The target is the ribonuclease P protein component.

Target sequence: MAPREHSADETPRRPNSLKTEGLSRGQRLRRPREFQEAYAQGRRWAGRYMVLWLRSGEGAALRLGVVASRRIGGAVKRNRARRLLRELFRRERKHMRGDCDVVLVARKELLDAGWEELVSELRGLARAAGLLPTADNGSRYT

Starting minibinder sequence: FNEEELEKLDFEELGDLLEKLRKAYAAGKVSEKEFRRHRKMILKQMMKLQKEDEAEEEEEDEDQ

In silico complex, binder last:
């Protein structure tokens, strides 16, 4: 008895498990050394809801690491914050370019923000970090 | 700075402190030896918080 399981097949027909590699494992920054490299390199931009760090180094491919501030609250809230940052970055990553990885730190205010506020802030931080094109990226007239 | 003071800071405060340290070094206000010592202490605390955060997430994600 599972009529809802006849919904559209959204699975890719490609042999590789793109969902496994593209969503979690292939696009996550996980090695402690790589996080340390991001922090030691000191390229940091802070917003109202989140902080963005860049990492340059081996294996860089716009991977994402997330950190939830302890000031957010308990484990349930911090997990929600991390999931929100991952979804936000996943949707915006296609517009980004760079030979780097990203660490996003959720601030306690993150869970109070609306989606469009978070999108706007991530885009602003990414532009400051050089991950998003600016208007002069499209002006090759001169 | 000592370790007790650093343990009171959250992750973003540690990042701000690291930036202040880098600026102080560039301005010649701290020696290279002091800079490397304090940077190591700050990074150690940041990595401690990072690792605790990852361990928490792994426990929660296994339920899903």
């Amino acid at each position: 008895m599972a009529p809802r399981e006849h919904s559209a097949d959204e699975t890719p027909r490609r042999p590789n498990s793109l969902k496994t590699e593209g969503l979690s494992r292939g696009q996550r920054l996980r090695r402690p050394r790589e996080f340390q490299e991001a922090y030691a390199q000191g390229r940091r931009w802070a917003g109202r809801y989140m902080v963005l760090w860049l990492r340059s180094g081996e294996g860089a491919a716009l991977r994402l690491g997330v950190v939830a501030s302890r000031r957010i609250g308990g484990a349930v809230k911090r997990n929600r914050a991390r999931r929100l940052l991952r979804e936000l970055f996943r949707r915006e990553r296609k517009h980004m370019r760079g030979d780097c990885d990203v660490v996003l730190v959720a601030r306690k205010e993150l869970l109070d923000a609306g989606w469009e506020e978070l999108v706007s802030e991530l885009r602003g931080l990414a532009r400051a970090a050089g991950l998003l094109p600016t208007a002069d990226n499209g002006s090759r007239y001169t | 700075f000592n370790e007790e003071e650093l343990e009171k800071l959250d992750f973003e405060e540690l990042g701000d402190l690291l930036e202040k340290l880098r600026k102080a070094y560039a301005a010649g206000k701290v020696s290279e030896k002091e800079f490397r010592r304090h940077r190591k202490m700050i990074l150690k605390q940041m990595m401690k918080l990072q690792k605790e955060d990852e361990a928490e997430e792994e426990e929660e994600d296994e339920d899903q």

All structures here are models, and the effects on binding are estimates drawn from them, with no experimental test.

## Round 1: Glu54Met

In the starting design, Glu54 of binder helix 3 only grazes target Arg30 and Phe35. With methionine in its place, computed binding goes up, and this design becomes the template, the best so far and the base for further substitutions. Met54 rests against target Arg30, Pro32 and Phe35. A flexible, nonpolar side chain probably suits the proline and phenylalanine rings better than a carboxylate does.

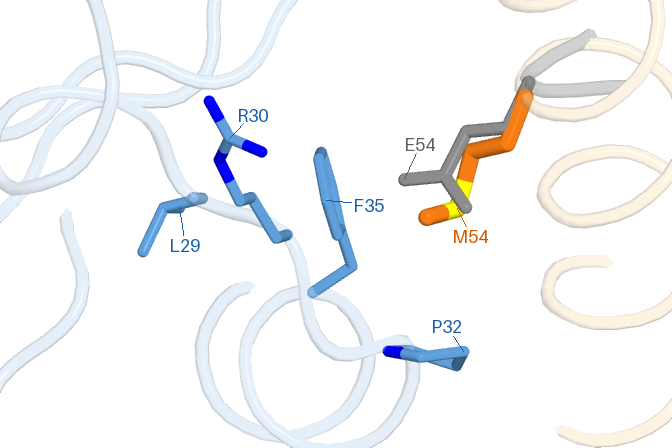
Glu54Met, with the old side chain in gray, the new one in orange, and target Leu29, Arg30, Pro32 and Phe35 in blue. Throughout, dashed lines are the polar contacts of just the one model drawn; the text goes by what most predictions agree on, which may be fewer bonds.

## Round 2: Phe11Tyr

Phe11, in binder helix 2, sits against target Tyr39, Val67 and Val105. Adding a hydroxyl to make tyrosine is predicted to impair binding. The ring keeps the same partners, but binder Asp10 loses its salt bridge to target Arg71. A polar group may be hard to accommodate on this hydrophobic patch without disturbing its neighbors.

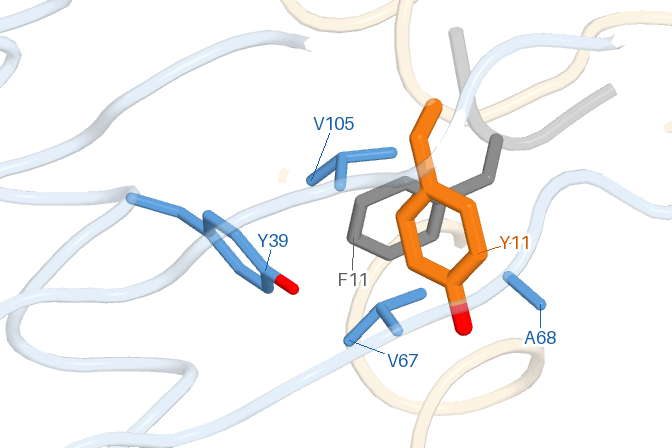
Phe11Tyr beside target Tyr39, Val67, Ala68 and Val105.

## Round 3: Gly15Tyr

Tyrosine replaces Gly15 of binder helix 2, which has only marginal contact with target Arg44 and Trp53. The modeled interaction gets much weaker. The new ring reaches both residues, but binder Met46 loses target Trp53, and binder Met47 loses target Phe35 and Tyr39. The added bulk seems to gain local contact at the expense of helix 3 packing.

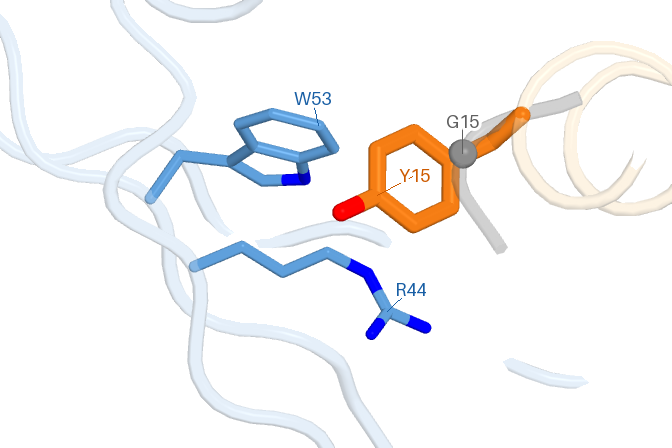
Gly15Tyr with target Arg44 and Trp53.

## Round 4: Arg22Phe

Binder Arg22, farther along helix 2, just brushes target Gly42. Predicted binding is stronger with phenylalanine here, and the substitution joins the template. The ring lies against target Gln41 and Gly42, while binder Arg39 gains a hydrogen bond to the backbone of target Ala40. Glycine leaves its backbone exposed, which may offer a good seat for a flat ring.

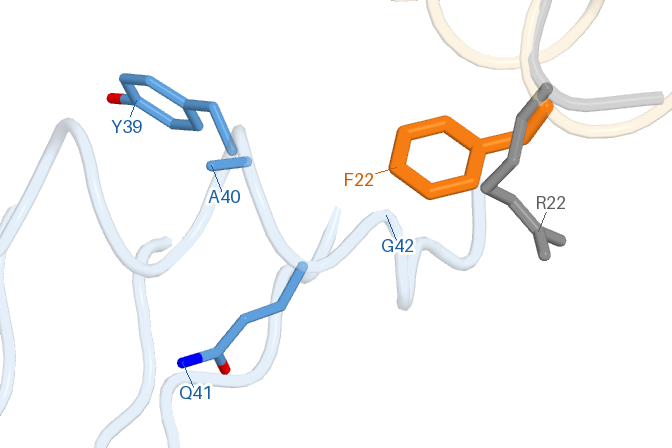
Arg22Phe alongside target Tyr39, Ala40, Gln41 and Gly42.

## Round 5: Glu12Asp

In binder helix 2, Glu12 lies against target Ser69 and Arg107, with a hydrogen bond to the first and a salt bridge to the second. When it is shortened to aspartate, computed binding goes down. Only the salt bridge survives, so the likely cost is giving up the other contacts with nothing in return.

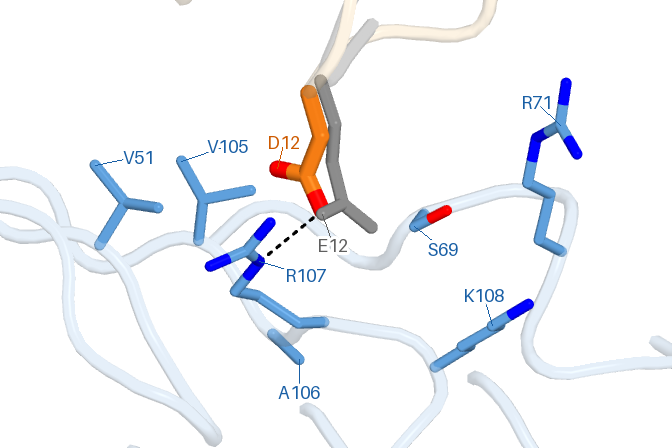
Glu12Asp among target residues including Ser69, Arg71 and Arg107.

## Round 6: Gly15Gln, Glu19Tyr and Arg39Tyr

In binder helix 2, Gly15 skims target Arg44 and Trp53, and Glu19 forms a salt bridge with that arginine. Binder Arg39, in helix 3, hydrogen-bonds to the backbone of target Ala40. The design with all three replaced is inferior by the score.

Gln15 meets target Val51, Trp53 and Val105 and hydrogen-bonds to the tryptophan, which binder Leu18 no longer contacts. Tyr19 and Tyr39 keep their partners but trade polar bonds for packing. Those trades or crowding at position 15 could be responsible, and the round cannot separate them.

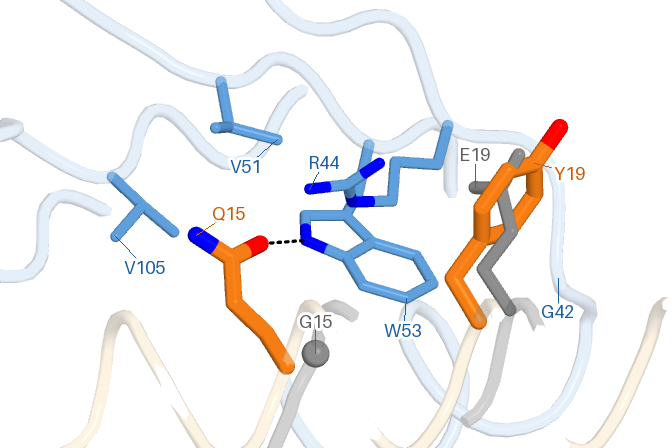
Gly15Gln and Glu19Tyr with target Gly42, Arg44, Val51, Trp53 and Val105.

## Round 7: Glu13Asp, Gln50Ile and Glu57Ala

Glu13 of binder helix 2 pairs with target Arg71. In helix 3, Gln50 contacts target Phe35 and hydrogen-bonds to target Tyr39, while Glu57 lies along target Arg82 and pairs with target Arg86. Together, the substitutions are predicted to impair binding severely.

Asp13 keeps its salt bridge, but Ala57 cannot. Ile50 settles against target Pro32, Phe35 and Gln36, without the bond to Tyr39. The lost polar interactions plausibly contribute, though no single substitution can be blamed.

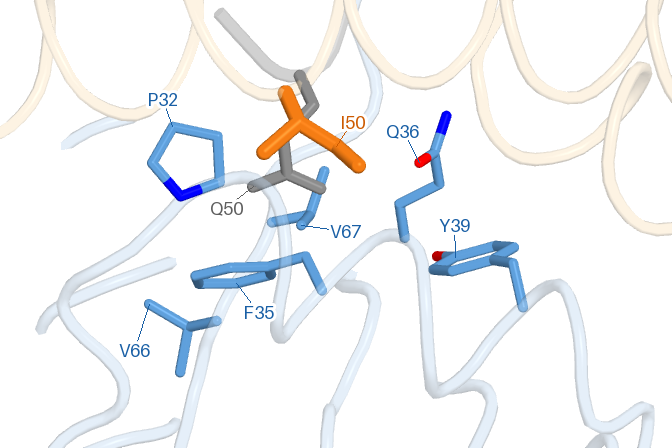
Gln50Ile among target residues including Pro32, Phe35, Gln36 and Tyr39.

## Round 8: Phe11Leu

Leucine replaces the binder ring that touches target Tyr39, Val67 and Val105. Computed binding goes down sharply. Leu11 no longer reaches Val105, binder Glu12 loses target Ser69, and binder Leu18 loses target Trp53. The penalty may reflect how helix 2 settles around leucine more than the smaller side chain itself.

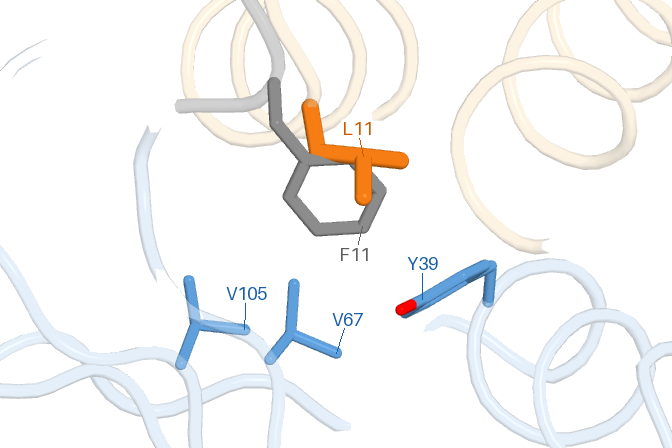
Phe11Leu with target Tyr39, Val67 and Val105.

## Round 9: Glu19Met

Binder Glu19, the helix 2 salt-bridge partner of target Arg44, becomes methionine. Predicted binding is about the same, so the template keeps glutamate. Met19 spreads over target Gly42, Arg44 and Trp53, while binder Phe22 loses target Gln41 and binder Arg39 loses its bond to target Ala40. The gains and losses appear to cancel.

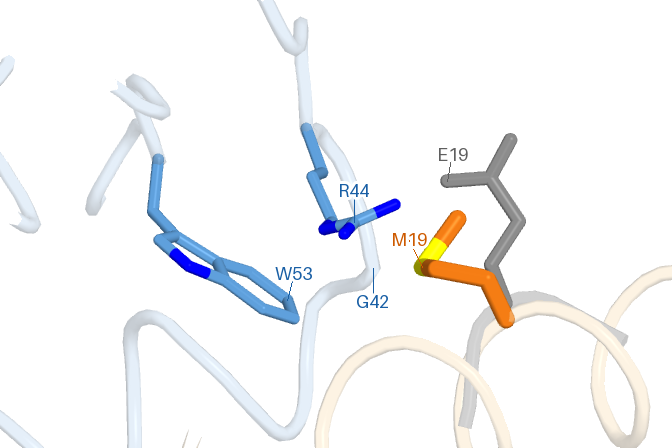
Glu19Met beside target Gly42, Arg44 and Trp53.

## Round 10: Asp53Ser

Asp53 of binder helix 3 touches target Val67, hydrogen-bonds to the backbone of target Ala68 and forms a salt bridge with target Arg82. With serine, the modeled interaction gets weaker. Ser53 hydrogen-bonds to both Ala68 and Arg82 but lacks the charge and the Val67 contact. A neutral hydroxyl is probably a poorer partner for this arginine-rich surface.

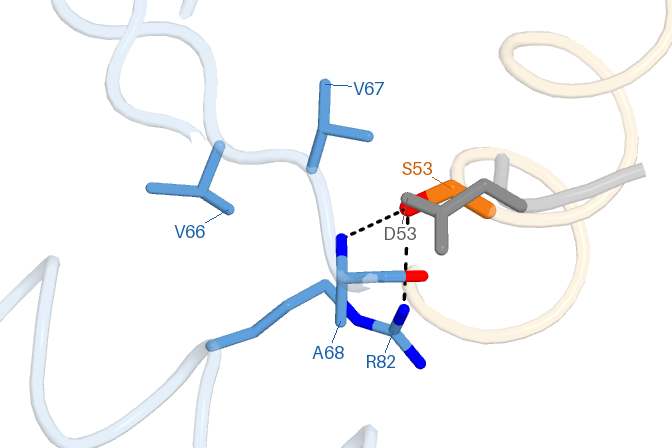
Asp53Ser with target Val66, Val67, Ala68 and Arg82.

## Round 11: Asp10Leu, Leu18Phe and Asp61Ala

The binder loop residues Asp10 and Asp61 form salt bridges with target Arg71 and Arg28, respectively, and Leu18 of helix 2 rests on target Tyr39 and Trp53. After all three are substituted, predicted binding is far weaker.

Leu10 still touches Arg71 and Phe18 keeps both aromatic partners, but Ala61 has no lasting contact. Both salt bridges disappear, as does the one from binder Glu12 to target Arg107. Lost charge pairing is a likely contributor, although the larger ring at position 18 could also matter.

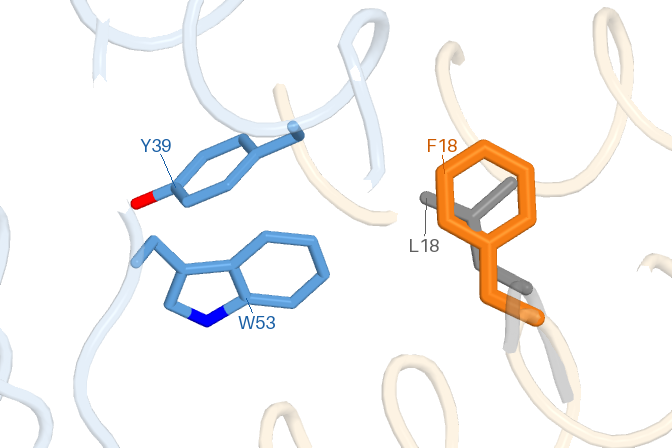
Leu18Phe next to target Tyr39 and Trp53.

## Round 12: Phe11Ile

Binder Phe11, on the patch formed by target Tyr39, Val67 and Val105, now becomes isoleucine. This design is inferior to the template by the score. Ile11 misses Val105, and binder Leu18 loses target Tyr39. Binder Asp10 exchanges its salt bridge with target Arg71 for hydrogen bonds to target Ser69 and the Arg70 backbone. Again, the surrounding rearrangement may matter as much as the local change.

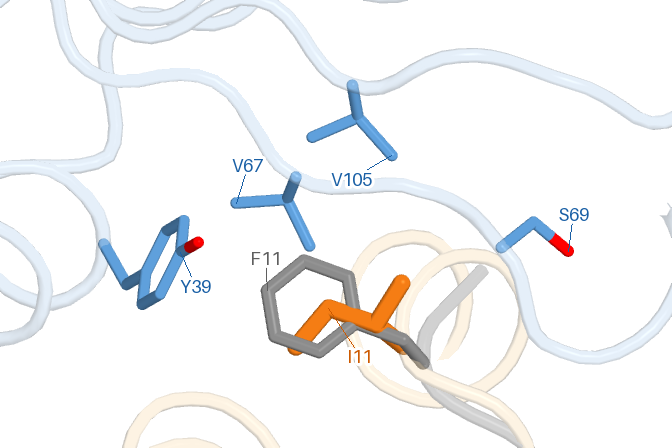
Phe11Ile with target Tyr39, Val67, Ser69 and Val105.

## Round 13: Met47Thr

Met47 of binder helix 3 nestles among target Pro32, Phe35, Gln36 and Tyr39. Threonine here is predicted to impair binding. It makes only a glancing contact with Gln36, suggesting that a short, branched side chain cannot fill the space that methionine occupies.

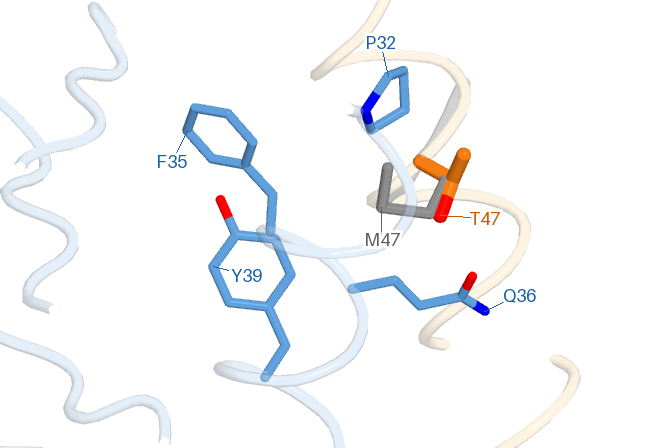
Met47Thr with target Pro32, Phe35, Gln36 and Tyr39.

## Round 14: Phe1Met, Glu19Met and Lys51Arg

Neither Phe1, at the binder's N-terminus, nor Lys51, in helix 3, contacts the target consistently, while Glu19 pairs with target Arg44. With the three substitutions, computed binding goes up, and all enter the template.

Met19 again covers target Gly42, Arg44 and Trp53, this time with the contacts of binder Phe22 and Arg39 preserved. Met1 and Arg51 find no stable partner. Since Glu19Met alone makes little difference, the gain cannot be assigned to it, and the contacts do not explain what the other two add.

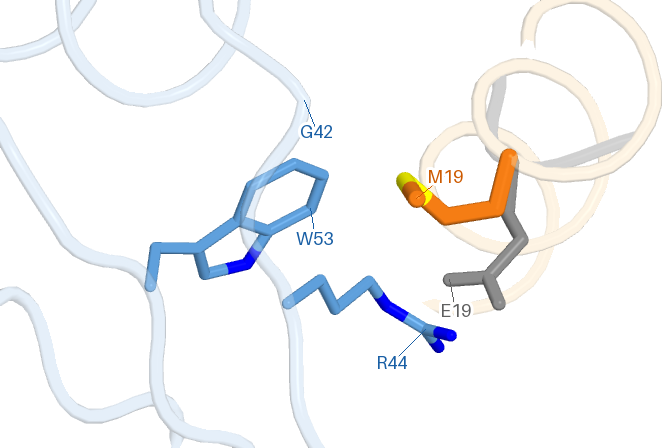
Glu19Met with target Gly42, Arg44 and Trp53.

## Round 15: Glu12Val

Binder Glu12 now touches target Ser69, Arg71 and Arg107, keeping its hydrogen bond and salt bridge. Valine leaves the modeled interaction essentially unchanged and is not adopted. Val12 leans on Arg107, and its backbone hydrogen-bonds to target Arg44, while binder Asp10 takes over the bond to Ser69. These replacements, absent with aspartate in round 5, may offset the losses.

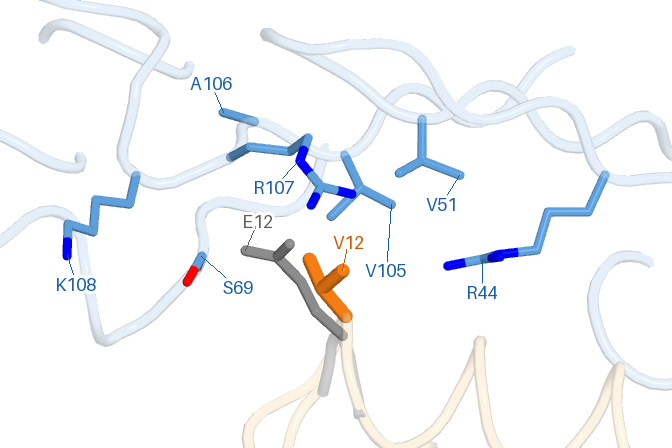
Glu12Val among target residues including Arg44, Ser69 and Arg107.

## Round 16: Phe11Ala, Gln50Thr and Asp61Pro

Binder Phe11 contacts target Tyr39, Val67 and Val105, and binder Gln50 contacts target Phe35 and Tyr39. In the binder's tail, Asp61 now lies near the like-charged target Glu21. The triple substitution is about level with the template by the score and is not kept.

Ala11 scarcely reaches Val105, Thr50 retains the Phe35 contact and the Tyr39 hydrogen bond, and Pro61 has no regular partner. Relief of charge repulsion and new contacts, such as binder Arg51 against target Pro32, might compensate for the missing ring. The result does not show that Phe11Ala alone is harmless.

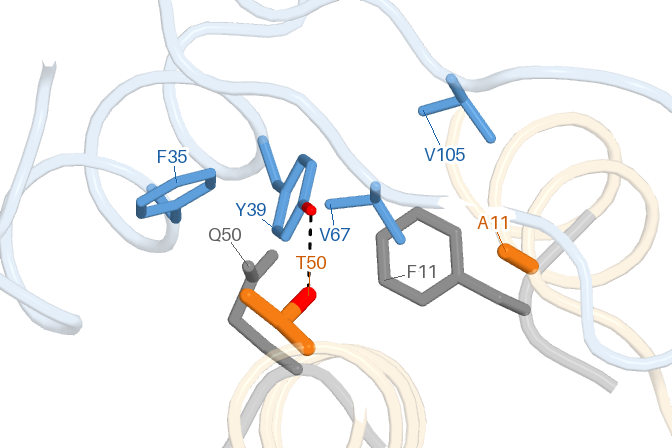
Gln50Thr and Phe11Ala with target Phe35, Tyr39, Val67 and Val105.

## Round 17: Asp63Glu

Asp63, in the binder's C-terminal tail, has no persistent contact with the target. Computed binding holds steady with glutamate, and the template stays as it is. Glu63 is equally unengaged, which probably explains why this conservative change matters so little.

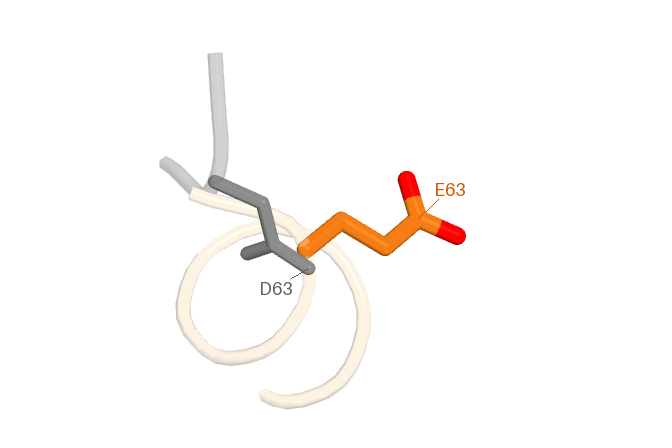
Asp63Glu, with no target residue near enough to be drawn.

## What the predictions favor

The best design is the template from round 14, carrying Phe1Met, Glu19Met, Arg22Phe, Lys51Arg and Glu54Met. Its predicted binding is far stronger than that of the starting design, and its interface is modeled with confidence.

Final sequence: MNEEELEKLDFEELGDLLMKLFKAYAAGKVSEKEFRRHRKMILKQMMKLQREDMAEEEEEDEDQ

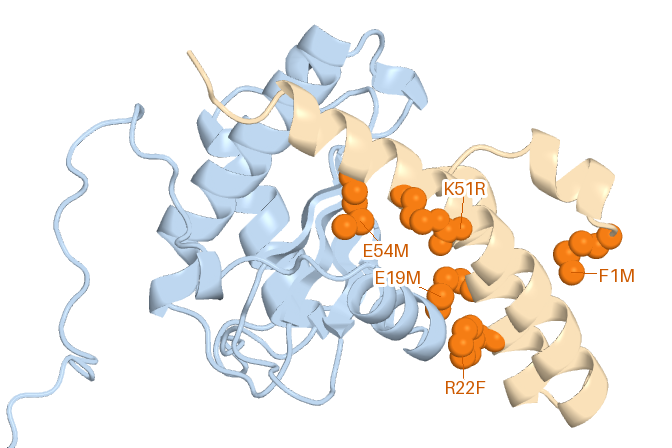
The whole final complex, with the target in pale blue, the binder in pale orange and the side chains that differ from the start as orange spheres.

The predictions favor a nonpolar center covering target Phe35, Tyr39, Trp53, Val67 and Val105, supplied by binder Phe11, Leu18, Leu43, Met46 and Met47. Extending it at the edges helps, with methionine at binder position 54 against target Pro32 and Phe35, and phenylalanine at 22 over target Gln41 and Gly42. Methionine at 19 fits too, but accompanies a gain only in combination.

Around that center, the models favor acidic side chains facing the target's arginines. The clearest case is binder Asp53 with target Arg82, and binder Asp10, Glu52, Glu56, Glu57 and Glu60 make similar pairs. Binder position 12 accepts glutamate or valine, and position 50 may prefer a side chain that hydrogen-bonds to target Tyr39, though it is never varied alone.

The predictions argue against a bulky residue at binder position 15, shortening Met47 to threonine, aspartate at 12, and removing several salt bridges at once. At position 11, phenylalanine is preferred to tyrosine, leucine or isoleucine, and its loss is tolerated only alongside other changes. Added packing is most promising where it leaves the existing contacts of both helices intact.